Designing a minibinder against citrate lyase holo-[acyl-carrier protein] synthase

The binder covered a surface made of two helical regions and the loops beside them, where exposed hydrophobic side chains lay among charged ones. The target was citrate lyase holo-[acyl-carrier protein] synthase from Proteiniclasticum, possibly a single domain of it. All structures and binding effects here were computed, and none was measured.

Target sequence: MSELFTNGDRPSLEKVLRGRELRWDLQEKLLLRFPEKSLLSFKLNIPGPVKRNPVILRMFQVGVEDIENLLAQKNLSPLLEKKVDADTGPEWFLVVSQDAIELKKAMADLEESMPLGRLYDIDVLHREMDHIRSIERTEVGYPPRTCLVCGKEAKICSGARTHSLQELHEQIRECMKMERRMIEFG

Starting binder, 66 residues: MRRLSSEEMIKIFKSYLDEEEAKVLEGFFKRNGDFTKEVMQDIVDYYGFDEKLYAALKAIWREMSQ

Here is the predicted structure of the unmutated complex.
Amino acid sequence: MSELFTNGDRPSLEKVLRGRELRWDLQEKLLLRFPEKSLLSFKLNIPGPVKRNPVILRMFQVGVEDIENLLAQKNLSPLLEKKVDADTGPEWFLVVSQDAIELKKAMADLEESMPLGRLYDIDVLHREMDHIRSIERTEVGYPPRTCLVCGKEAKICSGARTHSLQELHEQIRECMKMERRMIEFG
Amino acid sequence: MRRLSSEEMIKIFKSYLDEEEAKVLEGFFKRNGDFTKEVMQDIVDYYGFDEKLYAALKAIWREMSQ
Repeated sequence: MSELFTNGDRPSLEKVLRGRELRWDLQEKLLLRFPEKSLLSFKLNIPGPVKRNPVILRMFQVGVEDIENLLAQKNLSPLLEKKVDADTGPEWFLVVSQDAIELKKAMADLEESMPLGRLYDIDVLHREMDHIRSIERTEVGYPPRTCLVCGKEAKICSGARTHSLQELHEQIRECMKMERRMIEFG
Repeated sequence: MRRLSSEEMIKIFKSYLDEEEAKVLEGFFKRNGDFTKEVMQDIVDYYGFDEKLYAALKAIWREMSQ
């Protein structure tokens, strides 16, 4: 029996909803301050009530390293970065001087190529007129994110509860086996 | 805390979500019969991916909390 996501922070519904409200407020504030720039918003997609523990924090750090390496290869230095470490899970925000479509394409390529990439949720936002907008994967040539277990569209499998949390967590363990930076967790 | 019918919840979901997303969540709530704090907790535990979903859940939460 896997213990990967048994222990850790289990945020209440109120904390989850407040956290998303605060995230949106932060994203709007950053793009109001930098209206011609792109915002990279990184978090993990971990199914289940535990949203923060040592395994999740290590996976997040691996994702940060992957993104940092890609940005360095493109000679992009963030204008500002902010990390948020809350019971609802770690989050990372970067203001980047690159076209939002190009940035989203690069991030989607990263999500598809890295061992833990299926767990990365890398949003790219920019300001259009008087509101902010996320660039969708379909705008840069990718299908919507796929289910960890069956490969069908993830939103549909999640809504239907097609797979148990145990099945989903075992697929995450399989992803971890391919990532040497996760070796201490198994 | 006030209970919402499936029809009330679907109306709120359609204010925030596209037709396909609303249908998926409609199916989820029909299986549960009642929309409770426990069902909402299960959704946010399982569904961690969509800003529009969270906006819809917050609206439902506000309605239930009146």

At the start, binder helix 2 lay along the target's Lys155, Gly159 and Arg161. Helix 3 reached from the target's Leu13 to Leu168, and helix 4 followed the target helix bearing Leu17 and Arg20. Each round made replacements in the baseline, meaning the best binder so far.

1. Glutamine in place of Glu21, histidine in place of both Asp42 and Tyr47, and methionine in place of Phe49 were predicted to be damaging. No reliable binding pose emerged. Binder Glu21 had formed a salt bridge with target Lys155, and binder Tyr47 had hydrogen-bonded to the backbone of target Gly159. Disturbing either could have mattered, and the starting design remained the baseline.

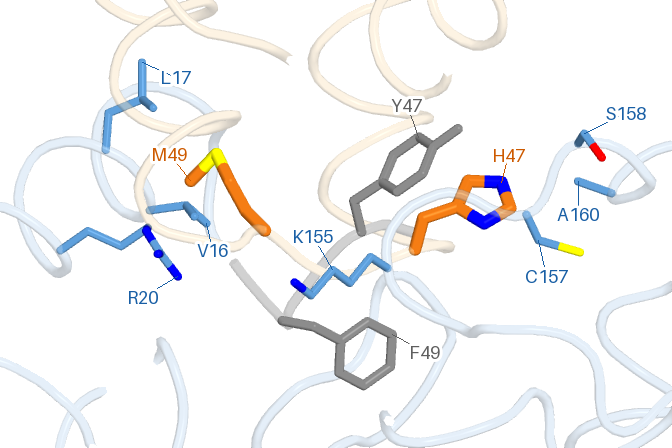
Histidine in place of Tyr47 and methionine in place of Phe49 near target Arg20, Lys155 and Ser158, with old side chains gray, new ones orange and target residues blue. Each close-up shows one of several predicted models, with close polar atoms joined by dashes; the text goes by what most predictions agree on, which may be fewer bonds.

2. Tyrosine in place of Arg31, phenylalanine in place of Met40 and arginine in place of Phe49 gave a poorer predicted binder, which was dropped. Its position on the target was uncertain. Met40 had rested against target Leu13 and Phe49 against target Asn45, while Arg31 only grazed the surface. A rigid ring or a new charge may have fitted those packing sites badly.

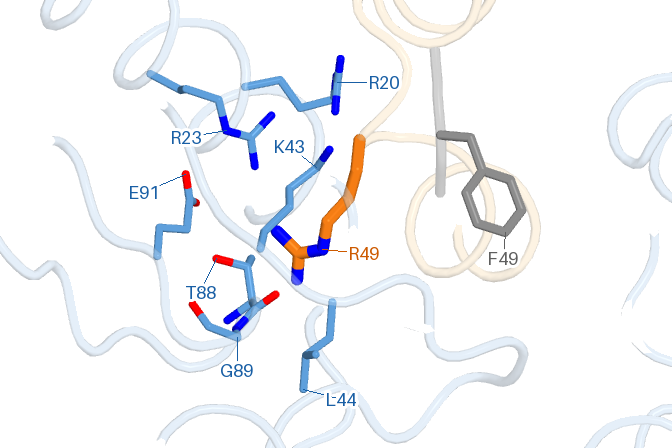
Arginine in place of Phe49, overlaid on the earlier pose, near target Arg20, Arg23 and Lys43.

3. Aspartate in place of both Glu21 and Glu51 was predicted to be tolerated, with about the same result as the baseline, which stayed. Binder Asp21 still paired with target Lys155, but the shorter Asp51 lost the salt bridges to target Arg20 and Arg23. A new bridge from binder Lys37 to target Glu14 may have compensated.

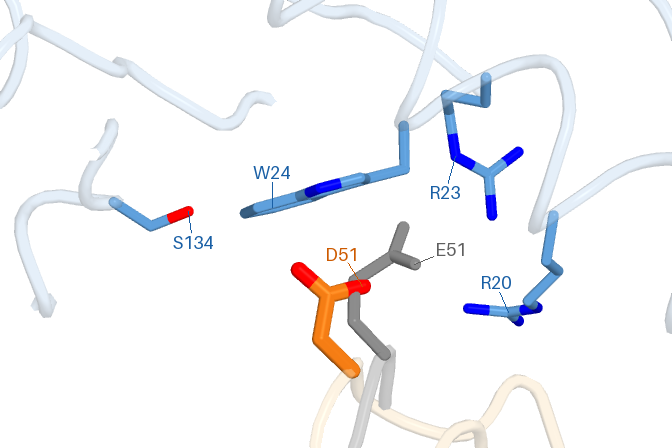
Aspartate in place of Glu51, with target Arg20, Arg23 and Trp24.

4. Arginine in place of Glu20, glutamate in place of Gly48 and aspartate in place of Glu51 were predicted to boost binding, and became the baseline. Binder position 20 had held a negative charge near target Glu153; arginine formed a salt bridge there and packed against target Ile156. Binder Glu48 and Asp51 both paired with target Arg20. Better charge matching on both sides was a plausible explanation.

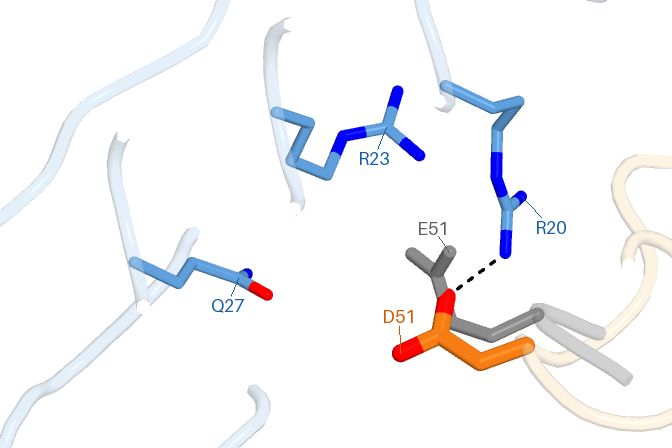
Aspartate in place of Glu51, with target Arg20, Arg23 and Gln27.

5. Phenylalanine in place of Val24, isoleucine in place of both Asp45 and Tyr47, and glutamine in place of Asp50 produced a large predicted loss and were discarded. The complex could not be modelled with confidence. Val24 had sat against target Ile156 and Gly159, perhaps leaving little room for a ring. Asp45 had made backbone hydrogen bonds to the target loop at Gly48 and Lys51, and Asp50 had supplied a charge for target Lys155 that glutamine lacked.

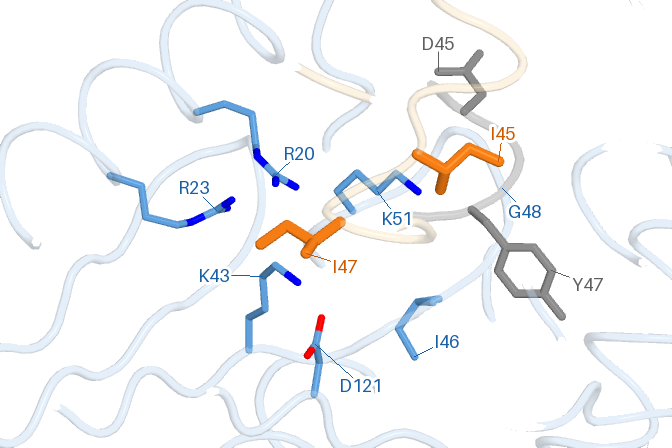
Isoleucine in place of Tyr47 and Asp45, overlaid on the earlier pose, near target Ile46, Gly48 and Lys51.

6. With threonine in place of both Phe28 and Asp42, proline in place of Asp45 and phenylalanine in place of Tyr47, the modelled interaction got much weaker. No dependable pose remained, and the baseline stood. Phe28 had packed against target Arg161 and Asp42 had paired with its charge. Proline, which lacks a backbone NH and strains helices, may also have upset the hydrogen bonding to target Gly48.

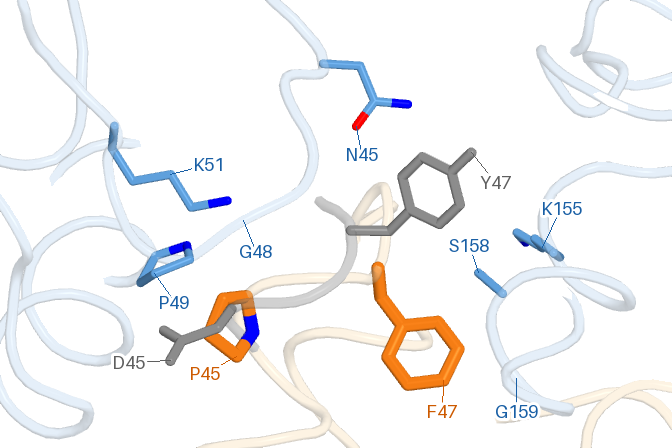
Phenylalanine in place of Tyr47 and proline in place of Asp45, overlaid on the earlier pose, near target Gly48, Pro49 and Ser158.

7. Leucine in place of Gln41, tryptophan in place of Tyr47 and glutamate in place of Phe49 were predicted to diminish binding and were not kept. The placement was again unreliable. Leucine could not reproduce the side-chain hydrogen bonds from Gln41 to the backbone of target Pro11 and Leu13, and tryptophan may have crowded target Pro47 and Ser158. Phe49 had made only glancing contact in this baseline.

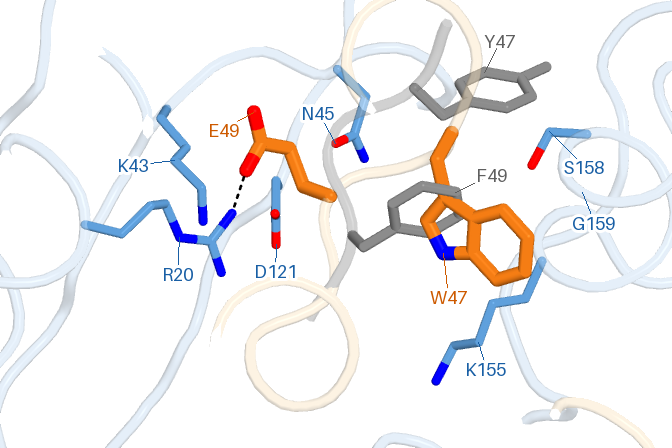
Tryptophan in place of Tyr47 and glutamate in place of Phe49, near target Arg20, Asn45 and Ser158.

8. Glycine in place of Val24 and methionine in place of Tyr47 were predicted to be advantageous and were carried forward. Both reduced direct packing: Gly24 only brushed target Gly159 and Ala160, and Met47 kept target Ser158 but lost Pro47. Meanwhile, binder Glu48 gained a salt bridge to target Arg145, though it also neared the acidic Asp121, and binder Tyr54 hydrogen-bonded to target Glu21. Less bulk may have let the binder settle more comfortably.

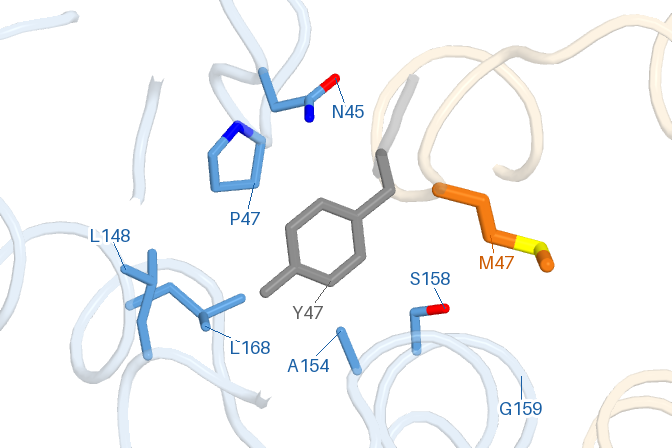
Methionine in place of Tyr47, with target Asn45, Pro47, Ser158 and Leu168.

9. Phenylalanine in place of Tyr46 and tyrosine in place of Trp61 gave a predicted loss, so the baseline was retained. Phe46 still packed against target Ser158, Arg161, Leu165 and Leu168, but had no hydroxyl to bond with the backbone of target His163. Tyr61 added packing against target Leu17 and a hydrogen bond to Glu14. The missing hydroxyl therefore looked the likelier cause, although it was not tested alone.

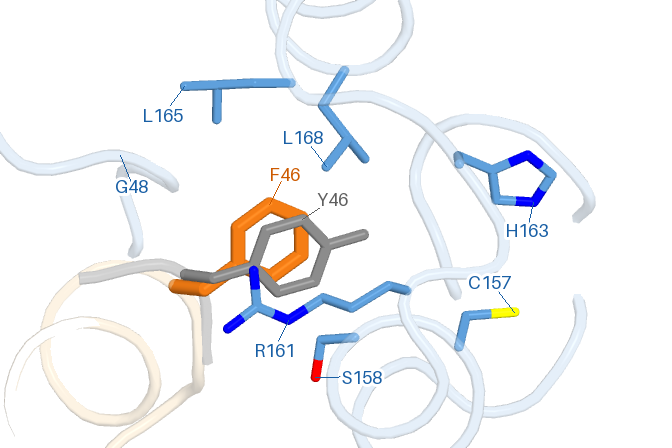
Phenylalanine in place of Tyr46, with target Ser158, Arg161, His163, Leu165 and Leu168.

10. Lysine in place of both Gln41 and Ala55, with isoleucine in place of Lys58, made a better predicted binder and the new baseline. Lys41 kept the hydrogen bond to target Pro11 but not the one to Leu13. Ile58 traded a salt bridge with target Glu21 for packing against Leu17, Glu21 and Trp24. Binder Lys55 and Asp51 also engaged that tryptophan, so covering its exposed ring probably helped.

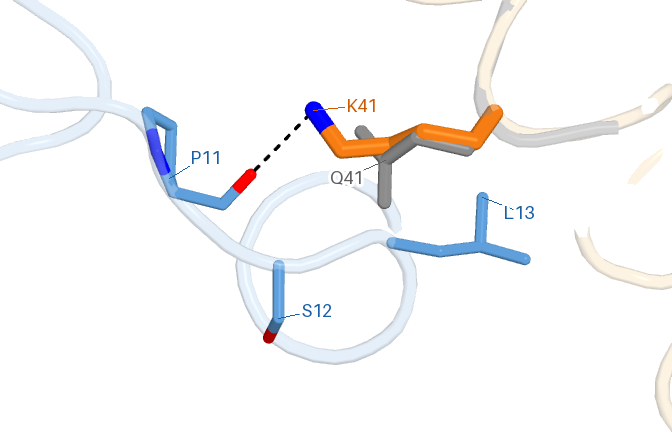
Lysine in place of Gln41, with target Pro11, Ser12 and Leu13.

11. Alanine in place of Arg20, glutamate in place of Asp42 and phenylalanine in place of Asp45 were predicted to be strongly damaging and were set aside. Binder Ala20 touched target Ile156 but could not pair with Glu153, while Glu42 packed against target Arg161. Phe45 added packing against target Val16 and Lys51, yet lost the backbone hydrogen bond to Lys51. Binder Lys41 and Glu48 also lost hydrogen bonds, suggesting that the extra bulk disturbed nearby polar contacts.

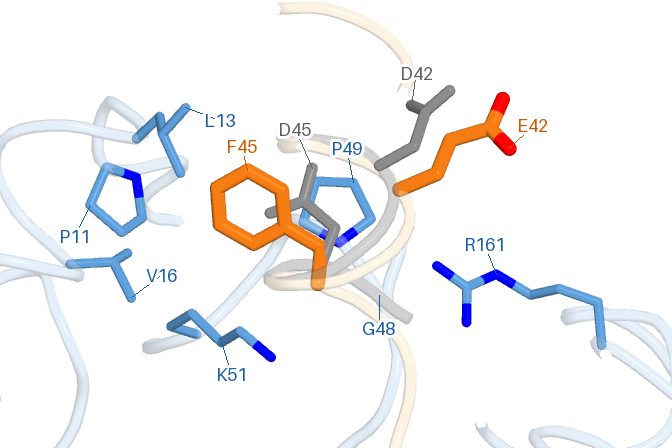
Phenylalanine in place of Asp45 and glutamate in place of Asp42, with target Val16, Gly48, Lys51 and Arg161.

12. Valine in place of Tyr46, serine in place of Phe49, asparagine in place of Asp50 and leucine in place of Arg62 weakened the modelled interaction, and none was kept. Valine hardly reached the pocket that tyrosine had filled, and serine lost the packing against target Asn45, Arg145 and Ala154. The salt bridges from binder position 50 to target Lys155 and from position 62 to target Glu21 also disappeared. Any of these could have contributed.

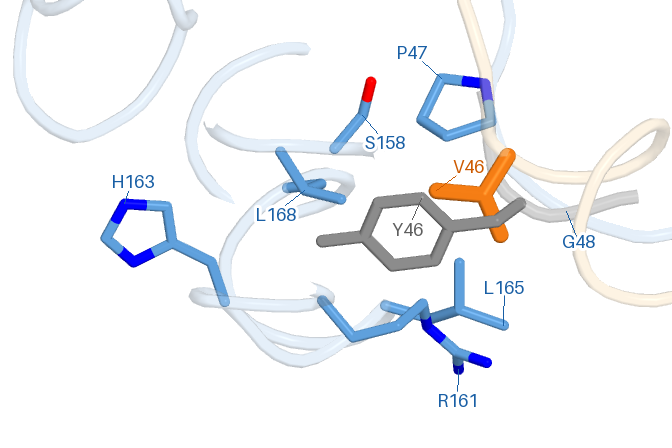
Valine in place of Tyr46, with target Ser158, Arg161, His163, Leu165 and Leu168.

13. Tyrosine in place of both Lys37 and Trp61, glutamine in place of Ser65 and lysine in place of Gln66 brought a large predicted gain and became the baseline. Tyr37 packed against target Leu13, which lysine had scarcely reached. Tyr61 covered target Leu13, Glu14 and Leu17, while positions 65 and 66 made no lasting contact. Fuller burial of the leucine patch plausibly outweighed the loss of the bridge from binder Arg20 to target Glu153. The result also supported suspecting Phe46 in round 9.

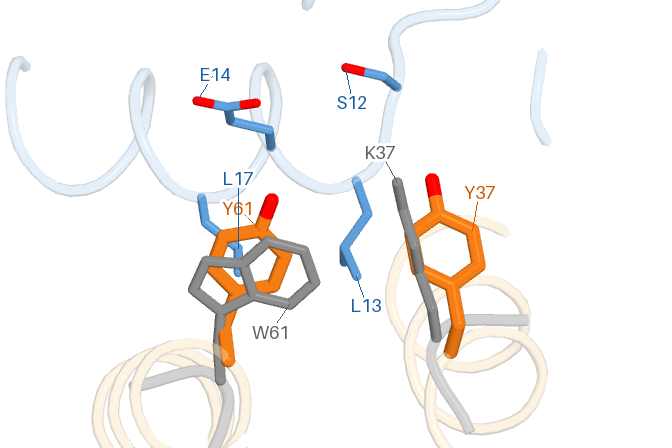
Tyrosine in place of Trp61 and Lys37, with target Leu13, Glu14 and Leu17.

14. Aspartate in place of Glu21, asparagine in place of Gly27 and asparagine in place of Asp50 were predicted to diminish binding sharply and were discarded. No trustworthy pose was found. Binder Glu21 and Asp50 had both paired with target Lys155, so shortening one and neutralizing the other may have loosened that anchor. Gly27 had only skimmed target Ala160 and Arg161.

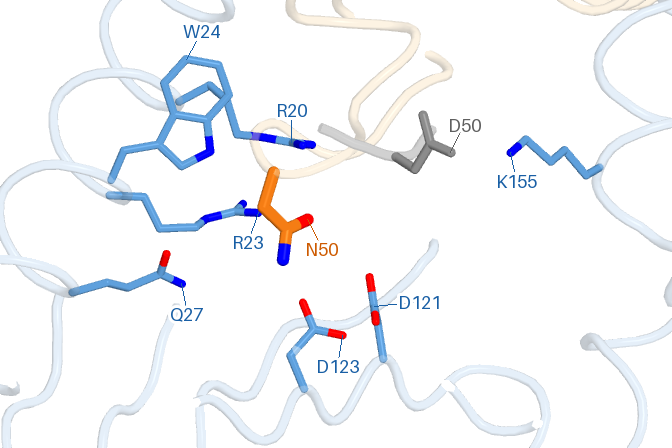
Asparagine in place of Asp50, overlaid on the earlier pose, near target Arg20, Trp24 and Lys155.

15. Aspartate in place of both Glu21 and Thr36, with asparagine in place of Asp50, gave a much poorer predicted binder, and the baseline held. The binder moved to a different pose, with Asp21 off the target and Asn50 against target Trp24. Position 36 made no persistent contact in either pose. The replacements shared with round 14 again pointed to target Lys155.

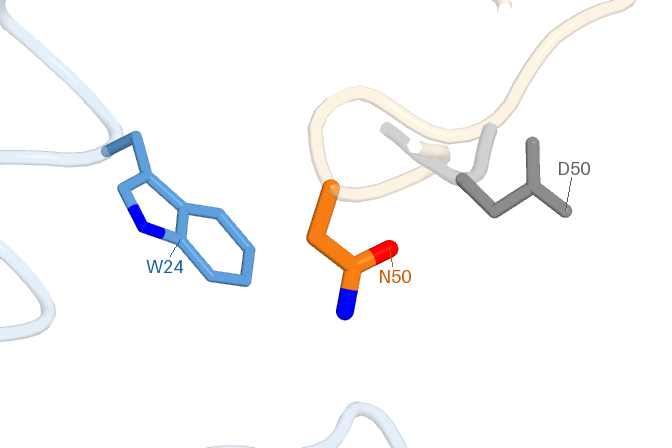
Asparagine in place of Asp50 beside target Trp24, with the old binder overlaid on the new pose.

16. Threonine in place of Met9 and aspartate in place of Glu21 led to a large predicted loss and were not adopted. Binder Asp21 kept its bridge to target Lys155, and position 9 lay off the interface. However, binder Gly24 lost a backbone hydrogen bond to target Ala160, and Phe28 lost contact with target Gly159. These contacts did not fully explain so large a drop. Since Asp21 was tolerated in round 3, its effect may have depended on context, or Thr9 may have disturbed the binder's fold.

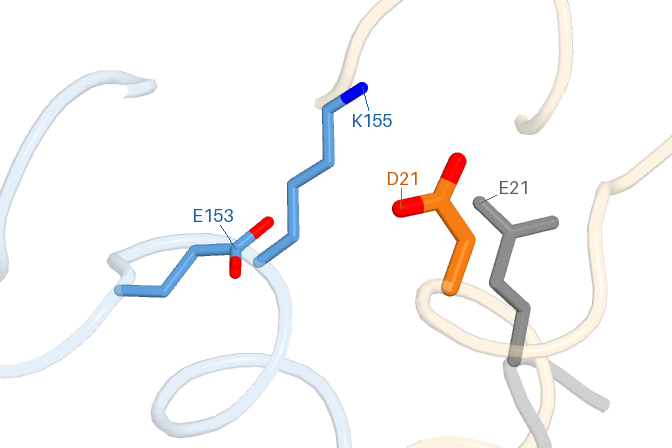
Aspartate in place of Glu21, with target Glu153 and Lys155.

17. Glutamine in place of Lys41, tyrosine in place of Met47 and glutamate in place of Asp51, all returns to starting residues, were predicted to be damaging and were dropped. Gln41 regained its hydrogen bond to target Leu13, but Tyr47 lacked methionine's contact with target Asn45. Glu51 kept its bonds to target Arg20 and Trp24 while losing packing on the ring and approaching the like-charged Asp123. Binder Gly24 and Phe28 again lost contacts, and new salt bridges elsewhere apparently did not compensate.

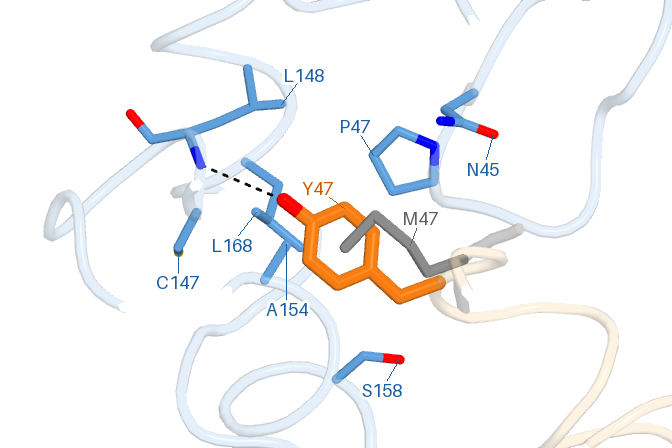
Tyrosine in place of Met47, with target Asn45, Pro47, Ser158 and Leu168.

18. With isoleucine in place of Arg31 and alanine in place of Lys41, the modelled interaction became far weaker, and the baseline stayed. The binder could not be placed reliably. Arg31 had packed against target Arg161 despite their like charges. Lys41 had hydrogen-bonded to target Pro11 and covered Ser12 and Leu13, which alanine was too short to do. As in round 7, losing a polar side chain at position 41 was a plausible cause.

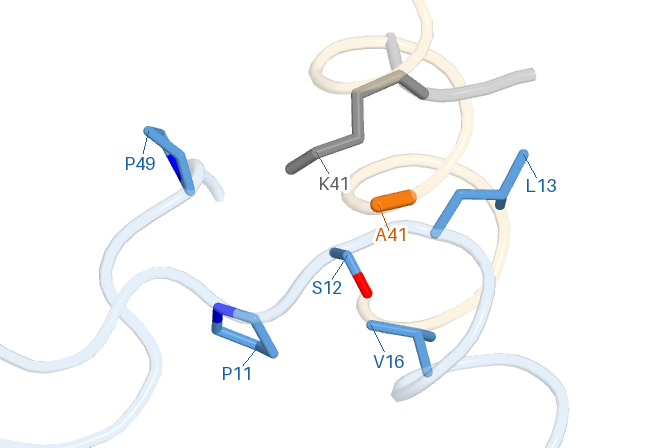
Alanine in place of Lys41, with target Pro11, Ser12 and Leu13.

The best design came from round 13 and combined the replacements of rounds 4, 8, 10 and 13. It was a far better predicted binder than the start, with a confidently modelled interface.

Final binder: MRRLSSEEMIKIFKSYLDEREAKGLEGFFKRNGDFTYEVMKDIVDYMEFDDKLYKALIAIYREMQK

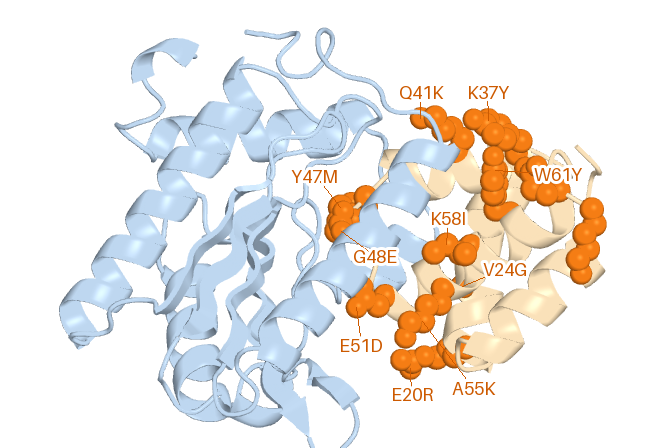
The final complex, with the target pale blue, the binder pale orange and side chains that differ from the start shown as orange spheres.

Because replacements always came in groups, the preferences at single positions remained inferences. The predictions favored covering target Leu13, Leu17 and Trp24 with aromatic or aliphatic side chains, as binder Tyr37, Met40, Tyr54, Ile58 and Tyr61 did. They favored tyrosine at binder position 46, its ring against target Leu165 and Leu168 and its hydroxyl on the His163 backbone. Position 41 suited a long hydrogen-bond donor reaching target Pro11, and glycine at 24 with flexible methionine at 47 suited the close approach to target Ser158 through Ala160.

For charge, the predictions favored binder Glu21 and Asp50 around target Lys155, and Glu48 and Asp51 beside target Arg20. They argued against neutralizing Asp50, replacing Phe49, putting a ring back at position 47, or making position 41 nonpolar. Proline or a bulky hydrophobe in place of Asp45, where the binder's backbone met the target loop, also came with large predicted losses.